# Changing a minibinder against a PaaI family thioesterase

The target is a PaaI family thioesterase from Microbacteriaceae.

Target sequence: MGDGNNDGLTPRERVDHQVAHDITVQWLGIEFIEVDEHHVRARMPIRDEMRNGFGIVHGGFPYLLGDTAFAFSGTAAGAPMVTHHASTTYTAPACGAYLEAEARVHHRYGRYVICNVDVFDEDGSTVVHQSMHGVVSKKVATTENASAVIGGVGANGVPDVGTRDA

Starting binder: MTLAEKALEILDAYIGDDEEIDAEDRESLRRLFRYLAENEGDAYFDENGDLSPAGEARLASIVDAFKQ

Backbone model:
């Protein structure tokens, strides 16, 4: 298979599979515009609920989009990870109808990954720069393969009801 | 001794003989701590090259993440 991962899926297939079970991504309307093993680009609409009392998009939303693009870059590569450390610089307020984030791997030290993430608005103005660090669990890919086989009904006939525990 | 060399010495002493850290992860941690010392040293080390409180917390957190 062209992408050469141990689960036999393409980067896009891994992302789409994860999105199907990510209520936050679905709730916020986050879409993955570009996906490959080296980066992802995600887009999120700006909604009125995201604005503070002065009409300014709350900084948590650009951060969340960047964190999501970062997390899904690991998913795309077949190496799902959990955020370990984030350094975020806010460079401009978010304007327009949507935000986009692009996450690219900068360094990899075994299971520890450092990505550069840029979040920008529809006019191309950078809203946030992030250095995002994540760690790939030794067990994550194996567990997901076992859980995903039956589409919510286990081999025993008992659904594997996920609590999203860390 | 360079800051990176001190960082590696501190890391090696911290990990010691911990069997939850295999050889591959130890190598990765050493490369990571060299990078952090060289690029983020002011955040984690004091003027004497010892870990600051933030540096101690970061070391512990990273090593714990590699054990999970």
């Amino acid at each position: 298979m062209g992408d050469g991962n141990n689960d036999g899926l393409t980067p896009r297939e891994r992302v789409d599979h994860q999105v199907a079970h990510d209520i936050t991504v679905q709730w916020l309307g986050i879409e993955f515009i570009e996906v490959d093993e080296h980066h992802v680009r995600a887009r999120m609409p700006i909604r009125d609920e995201m604005r503070n009392g002065f009409g300014i998009v709350h900084g948590g939303f650009p951060y969340l989009l960047g964190d999501t693009a970062f997390a899904f870059s690991g998913t795309a590569a077949g190496a799902p990870m959990v955020t370990h450390h984030a350094s975020t610089t806010y460079t401009a307020p978010a304007c327009g109808a949507y935000l986009e984030a692009e996450a690219r791997v900068h360094h990899r030290y075994g299971r520890y990954v450092i990505c550069n993430v840029d979040v920008f608005d529809e006019d191309g103005s950078t809203v946030v720069h992030q250095s995002m660090h994540g760690v790939v669990s030794k067990k994550v890919a194996t567990t997901e393969n076992a859980s995903a086989v039956i589409g919510g009904v286990g081999a025993n006939g008992v659904p594997d009801v996920g609590t999203r525990d860390a | 001794m360079t800051l990176a060399e001190k960082a590696l010495e501190i890391l090696d002493a911290y990990i010691g003989d911990d069997e939850e850290i295999d050889a591959e992860d130890r190598e990765s941690l050493r490369r990571l701590f060299r990078y952090l010392a060289e690029n983020e040293g002011d955040a984690y080390f004091d003027e004497n090259g010892d870990l600051s409180p933030a540096g101690e917390a970061r070391l512990a957190s990273i090593v714990d993440a590699f054990k999970q």

Nothing here has been measured: all structures and effects on binding are computed predictions.

## Ile62→Thr and Phe66→Asp

Problem: What do Ile62→Thr and Phe66→Asp do to predicted affinity?

Solution: They reduce it sharply. In the incumbent (the best design so far), these helix 3 residues rest against the target's His84 and Tyr112, respectively. The variant has no reliable pose, possibly because smaller, polar side chains cover those rings poorly.

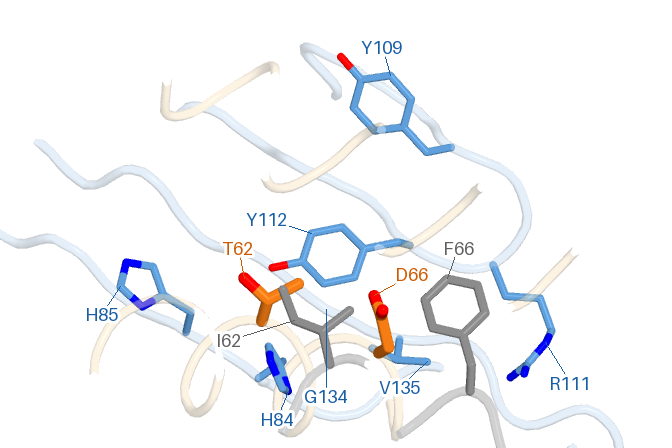
Ile62→Thr and Phe66→Asp overlaid on the earlier pose near target His84 and Tyr112, with old side chains gray, new ones orange and target residues blue. Only one of the repeated predictions is pictured each time, with dashes for its possible hydrogen bonds; the text counts only contacts that most of the models share.

## Ala65→Val

Problem: Is it true that Ala65→Val leaves predicted binding unaffected?

Solution: Yes, essentially. Valine keeps this helix 3 position's contact with target Val135 and also reaches His84, to no evident benefit. Alanine stays.

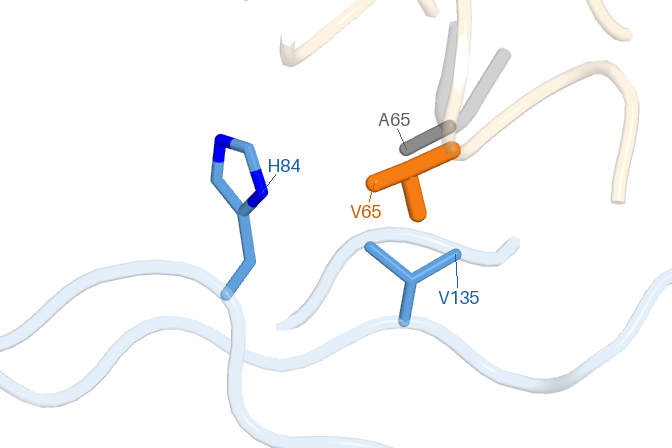
Ala65→Val beside target His84 and Val135.

## Tyr35→Asn and Ser61→Asn

Problem: Do Tyr35→Asn and Ser61→Asn improve the modelled fit?

Solution: No, predicted binding worsens. On helix 2, Tyr35 lies against target His107, Tyr109 and Ile114; asparagine reaches only Tyr109, adding a hydrogen bond. Position 61 grazes target His84 either way. Lost aromatic packing is a plausible cause, though neither change is isolated.

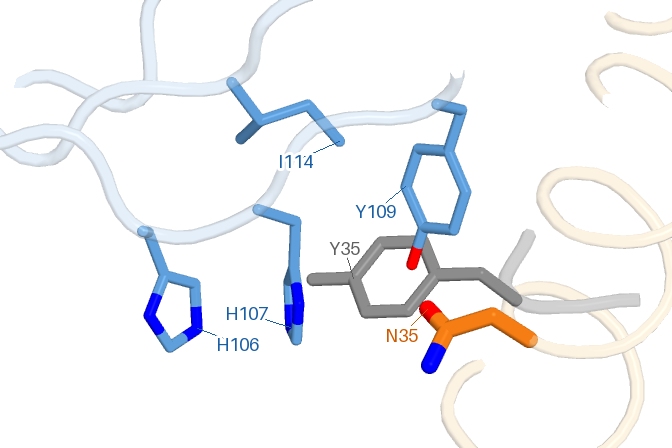
Tyr35→Asn among target His107, Tyr109 and Ile114.

## Leu32→Phe and Arg58→Gln

Problem: Is the variant with Leu32→Phe and Arg58→Gln a predicted downgrade?

Solution: Yes, a large one. Leu32 on helix 2 meets target Tyr109 and Tyr112, while Arg58 on helix 3 hydrogen-bonds to target Tyr112 and His133. The variant's placement is too uncertain to show what replaces these contacts.

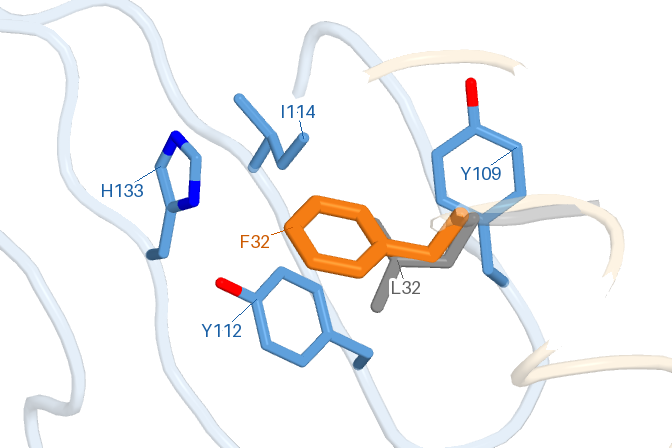
Leu32→Phe overlaid on the earlier pose near target Tyr109 and Tyr112.

## Arg31→Lys

Problem: Is Arg31→Lys expected to bind worse than the incumbent?

Solution: No, they are comparable. Both long, positive side chains lean from helix 2 onto target Tyr109, so the contact apparently does not require arginine.

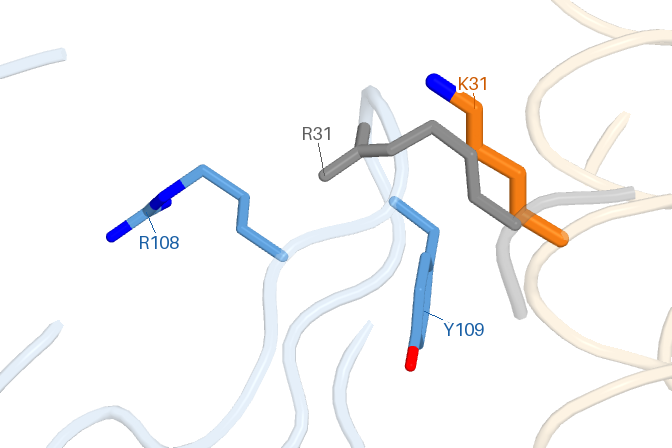
Arg31→Lys beside target Arg108 and Tyr109.

## Ala23→Glu and Asp50→Glu

Problem: Identify the impact of Ala23→Glu and Asp50→Glu on predicted binding strength.

Solution: It is about the same. Neither position, on helix 2 and in a loop respectively, touches the target consistently before or after.

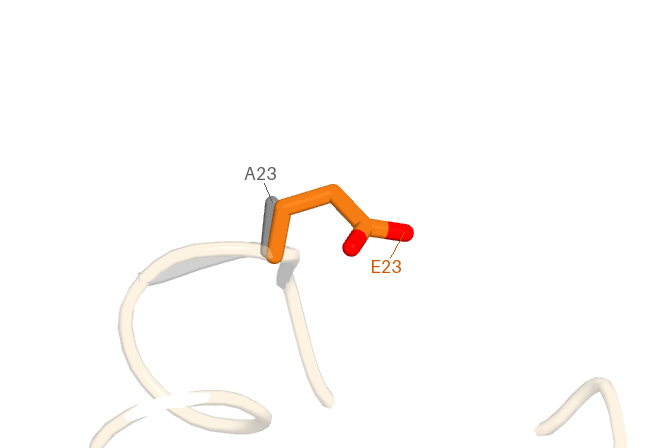
Ala23→Glu, with the old binder overlaid on the new pose and no target residue close enough to draw.

## Gln68→Leu

Problem: What does Gln68→Leu do to computed affinity?

Solution: It leaves it much as it is. The binder's terminal glutamine brushes target Ser137 and Lys138. Leucine also skims Arg111 and Val135, probably too lightly to matter. The starting design remains the incumbent.

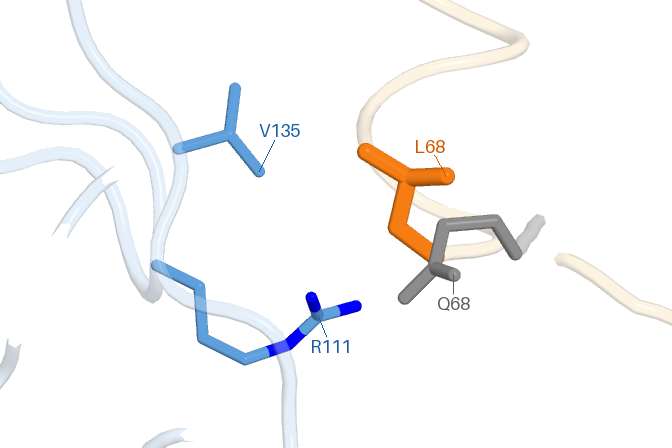
Gln68→Leu near target Arg111 and Val135, with the old binder overlaid on the new pose.

## Leu29→Met and Arg31→Gln

Problem: Is it true that Leu29→Met and Arg31→Gln leave predicted binding unaffected?

Solution: No, it rises, and both carry forward. Position 29 on helix 2 still lacks a lasting target contact, and Gln31 rests on target Tyr109 as arginine does. Elsewhere, Ser28 gains a hydrogen bond to the target's Tyr109 backbone and Arg58 to its His85, while Ala65 leaves target Val135. The pair may help indirectly, by reseating the binder.

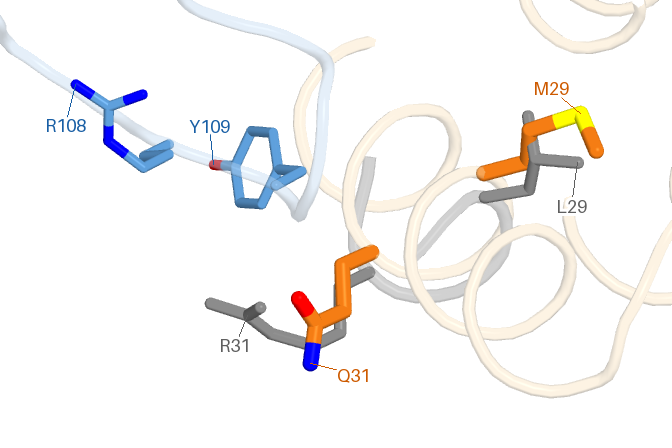
Leu29→Met and Arg31→Gln near target Arg108 and Tyr109.

## Gln31→Arg and Arg58→Gln

Problem: Do Gln31→Arg and Arg58→Gln improve modelled complementarity?

Solution: No, predicted binding worsens greatly. Position 31 stays on target Tyr109, but the shorter Gln58 gives up hydrogen bonds to target His85, Tyr112 and His133, and hardly reaches His85. Ser28 also loses its bond to the target backbone. Either change could contribute.

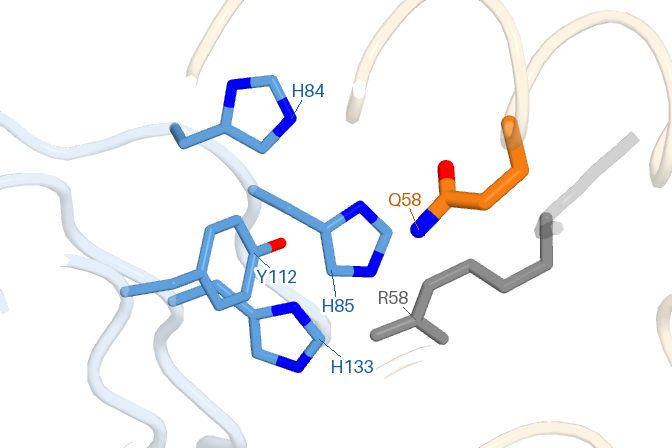
Arg58→Gln among target His85, Tyr112 and His133.

## Arg58→Phe

Problem: Should Arg58→Phe be considered a predicted downgrade?

Solution: Yes, a severe one. Phenylalanine lies against target His84 and His85 but cannot make arginine's hydrogen bonds, and new contacts from binder Ile62 and Phe66 do not compensate. This lone change suggests that position 58 needs a long hydrogen-bond donor.

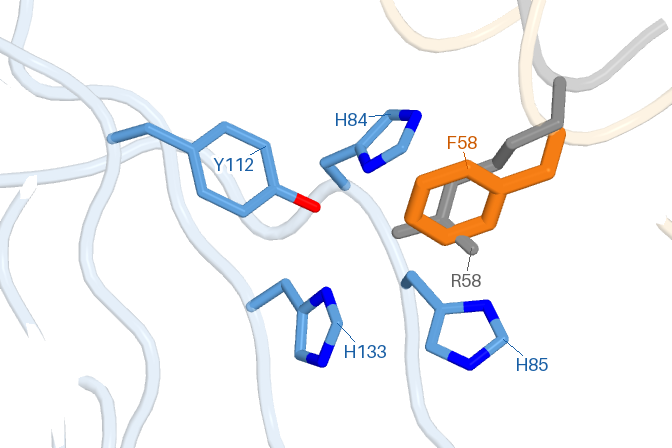
Arg58→Phe beside target His84, His85, Tyr112 and His133.

## Leu32→Tyr

Problem: Is Leu32→Tyr expected to bind worse than the incumbent?

Solution: No, better, and it becomes the incumbent. Leucine only packs, against target Tyr109 and Tyr112. Tyrosine packs against target Tyr112, Ile114 and His133 and hydrogen-bonds to Tyr112 and His133, although Arg58 loses its own bond to Tyr112. A ring tipped with a hydroxyl seems to suit this partly polar site.

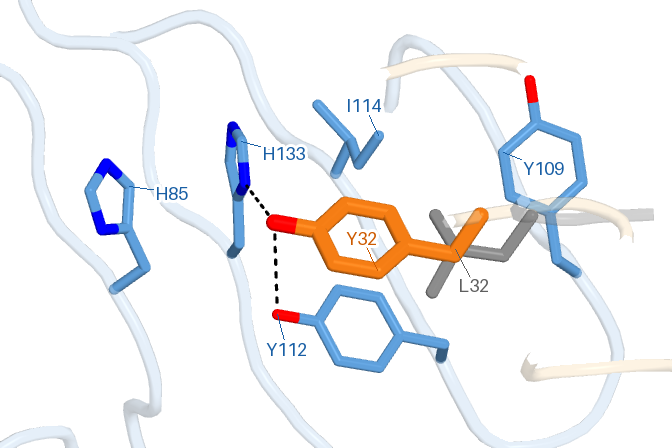
Leu32→Tyr among target Tyr112, Ile114 and His133.

## Gln68→Glu

Problem: Identify the impact of Gln68→Glu on computed binding strength.

Solution: It is essentially unaffected. Glutamine only flanks target Lys139, and glutamate, despite its complementary charge, finds no steady partner. Glutamine stays.

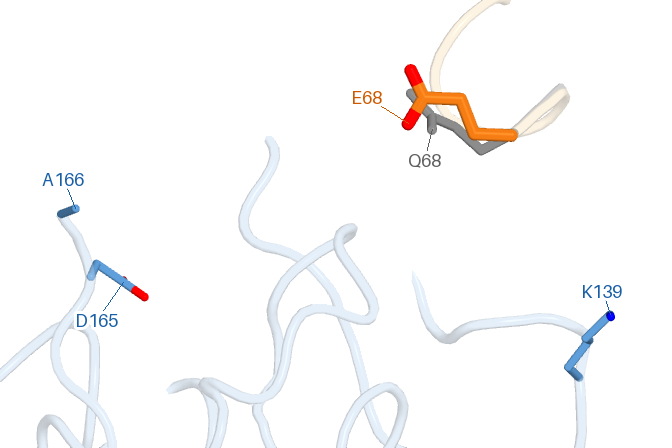
Gln68→Glu near target Lys139, Asp165 and Ala166.

## Ser28→Gly

Problem: What does Ser28→Gly do to predicted affinity?

Solution: It reduces it steeply. Serine's hydrogen bond to the target's Tyr109 backbone disappears, leaving glycine in faint contact with Tyr109 and Gly110. Binder Ile62 also slips off target His84. The missing hydroxyl probably matters, and glycine may also loosen helix 2.

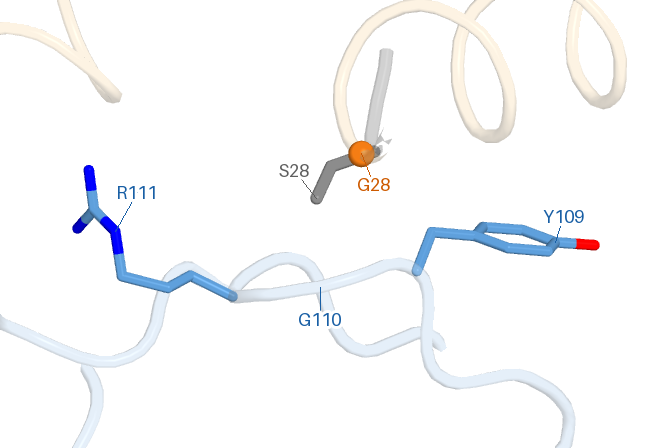
Ser28→Gly beside target Tyr109, Gly110 and Arg111.

## Ile62→Leu

Problem: Is it true that Ile62→Leu leaves predicted binding unaffected?

Solution: No, it rises, and the change is kept. Leucine retains the packing against target His84, adds a backbone hydrogen bond to it and reaches target Tyr112. Binder Ser61 loses a backbone bond to His84, and Ala65 its packing there. Branching farther from the backbone may help leucine span both rings.

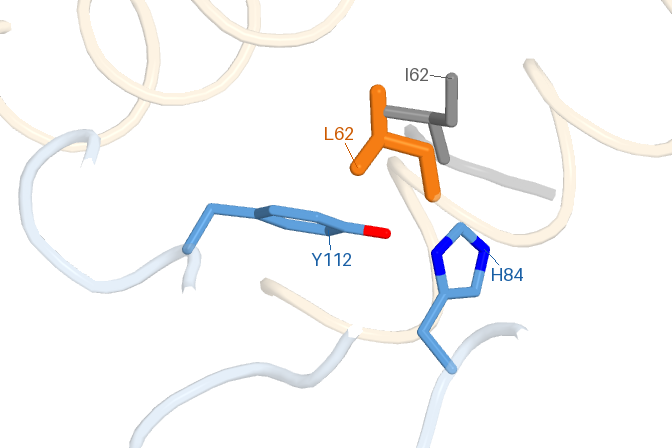
Ile62→Leu with target His84 and Tyr112.

## Tyr32→Arg and Phe66→Leu

Problem: Do Tyr32→Arg and Phe66→Leu improve the modelled fit?

Solution: No, predicted binding is far worse. Arg32 keeps the hydrogen bond to target His133 but not to Tyr112, and Leu66 still meets target Arg111 and Tyr112 but misses Val135. Despite gains elsewhere, binder Ser28, Ser61 and Leu62 lose hydrogen bonds. The two rings may hold the binder in position, but their roles cannot be separated.

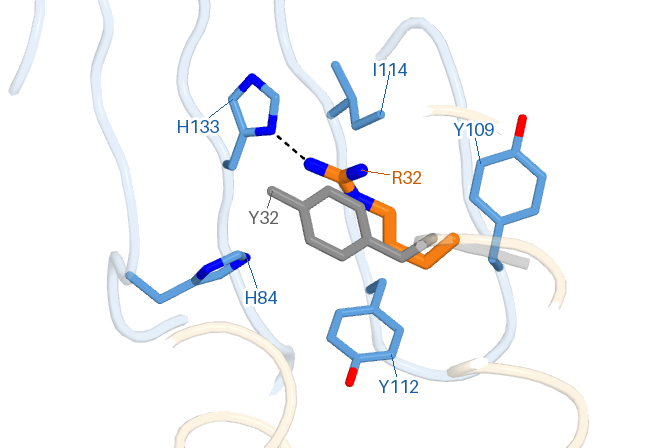
Tyr32→Arg among target Tyr109, Tyr112, Ile114 and His133.

## Asp22→Ser and Ser61→Val

Problem: Is the variant with Asp22→Ser and Ser61→Val a predicted downgrade?

Solution: Yes, a large one. The binder's loop loses the salt bridge from Asp22 to target Lys138. On helix 3, valine touches target His84 but lacks serine's hydrogen-bonding hydroxyl. Either polar loss could be responsible, and the incumbent stands.

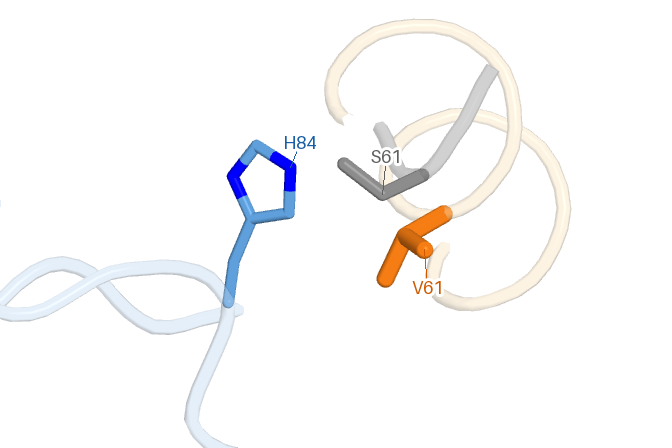
Ser61→Val beside target His84.

## The overall best

The best design carries Leu29→Met, Arg31→Gln, Leu32→Tyr and Ile62→Leu. It is predicted to bind far better than the start, with a confidently modelled interface.

Final binder: MTLAEKALEILDAYIGDDEEIDAEDRESMRQYFRYLAENEGDAYFDENGDLSPAGEARLASLVDAFKQ

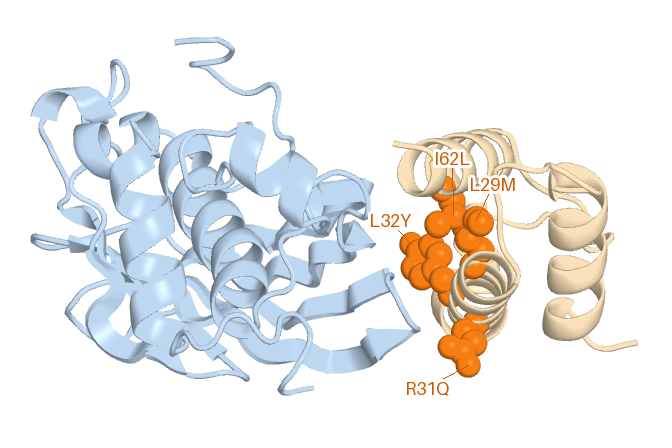
The final complex, with the target pale blue, the binder pale orange and side chains that differ from the start as orange spheres.

## What this target wants

The predictions favor rings and hydrophobic side chains against the target's strands. Binder Tyr32 hydrogen-bonds to target Tyr112 and His133, Tyr35 covers His107, Tyr109 and Ile114, Leu62 spans His84 and Tyr112, and Phe66 meets Arg111, Tyr112 and Val135.

They also favor specific polar partners: binder Ser28 for the target backbone at Tyr109 and Arg111, Arg58 for His85, Ser61 for His84, and acidic Asp22 and Asp25 for the positive loop residues Arg111 and Lys138. Met29 and Gln31 are favored as a pair, while positions 23, 50, 65 and 68 tolerate the changes tried.

The clearest changes to avoid are Ser28→Gly and Arg58→Phe, each predicted to be costly alone. Replacing the rings at 32, 35 or 66, or removing the polar contacts at 22 and 61, also looks unfavorable, though that evidence comes only from paired changes.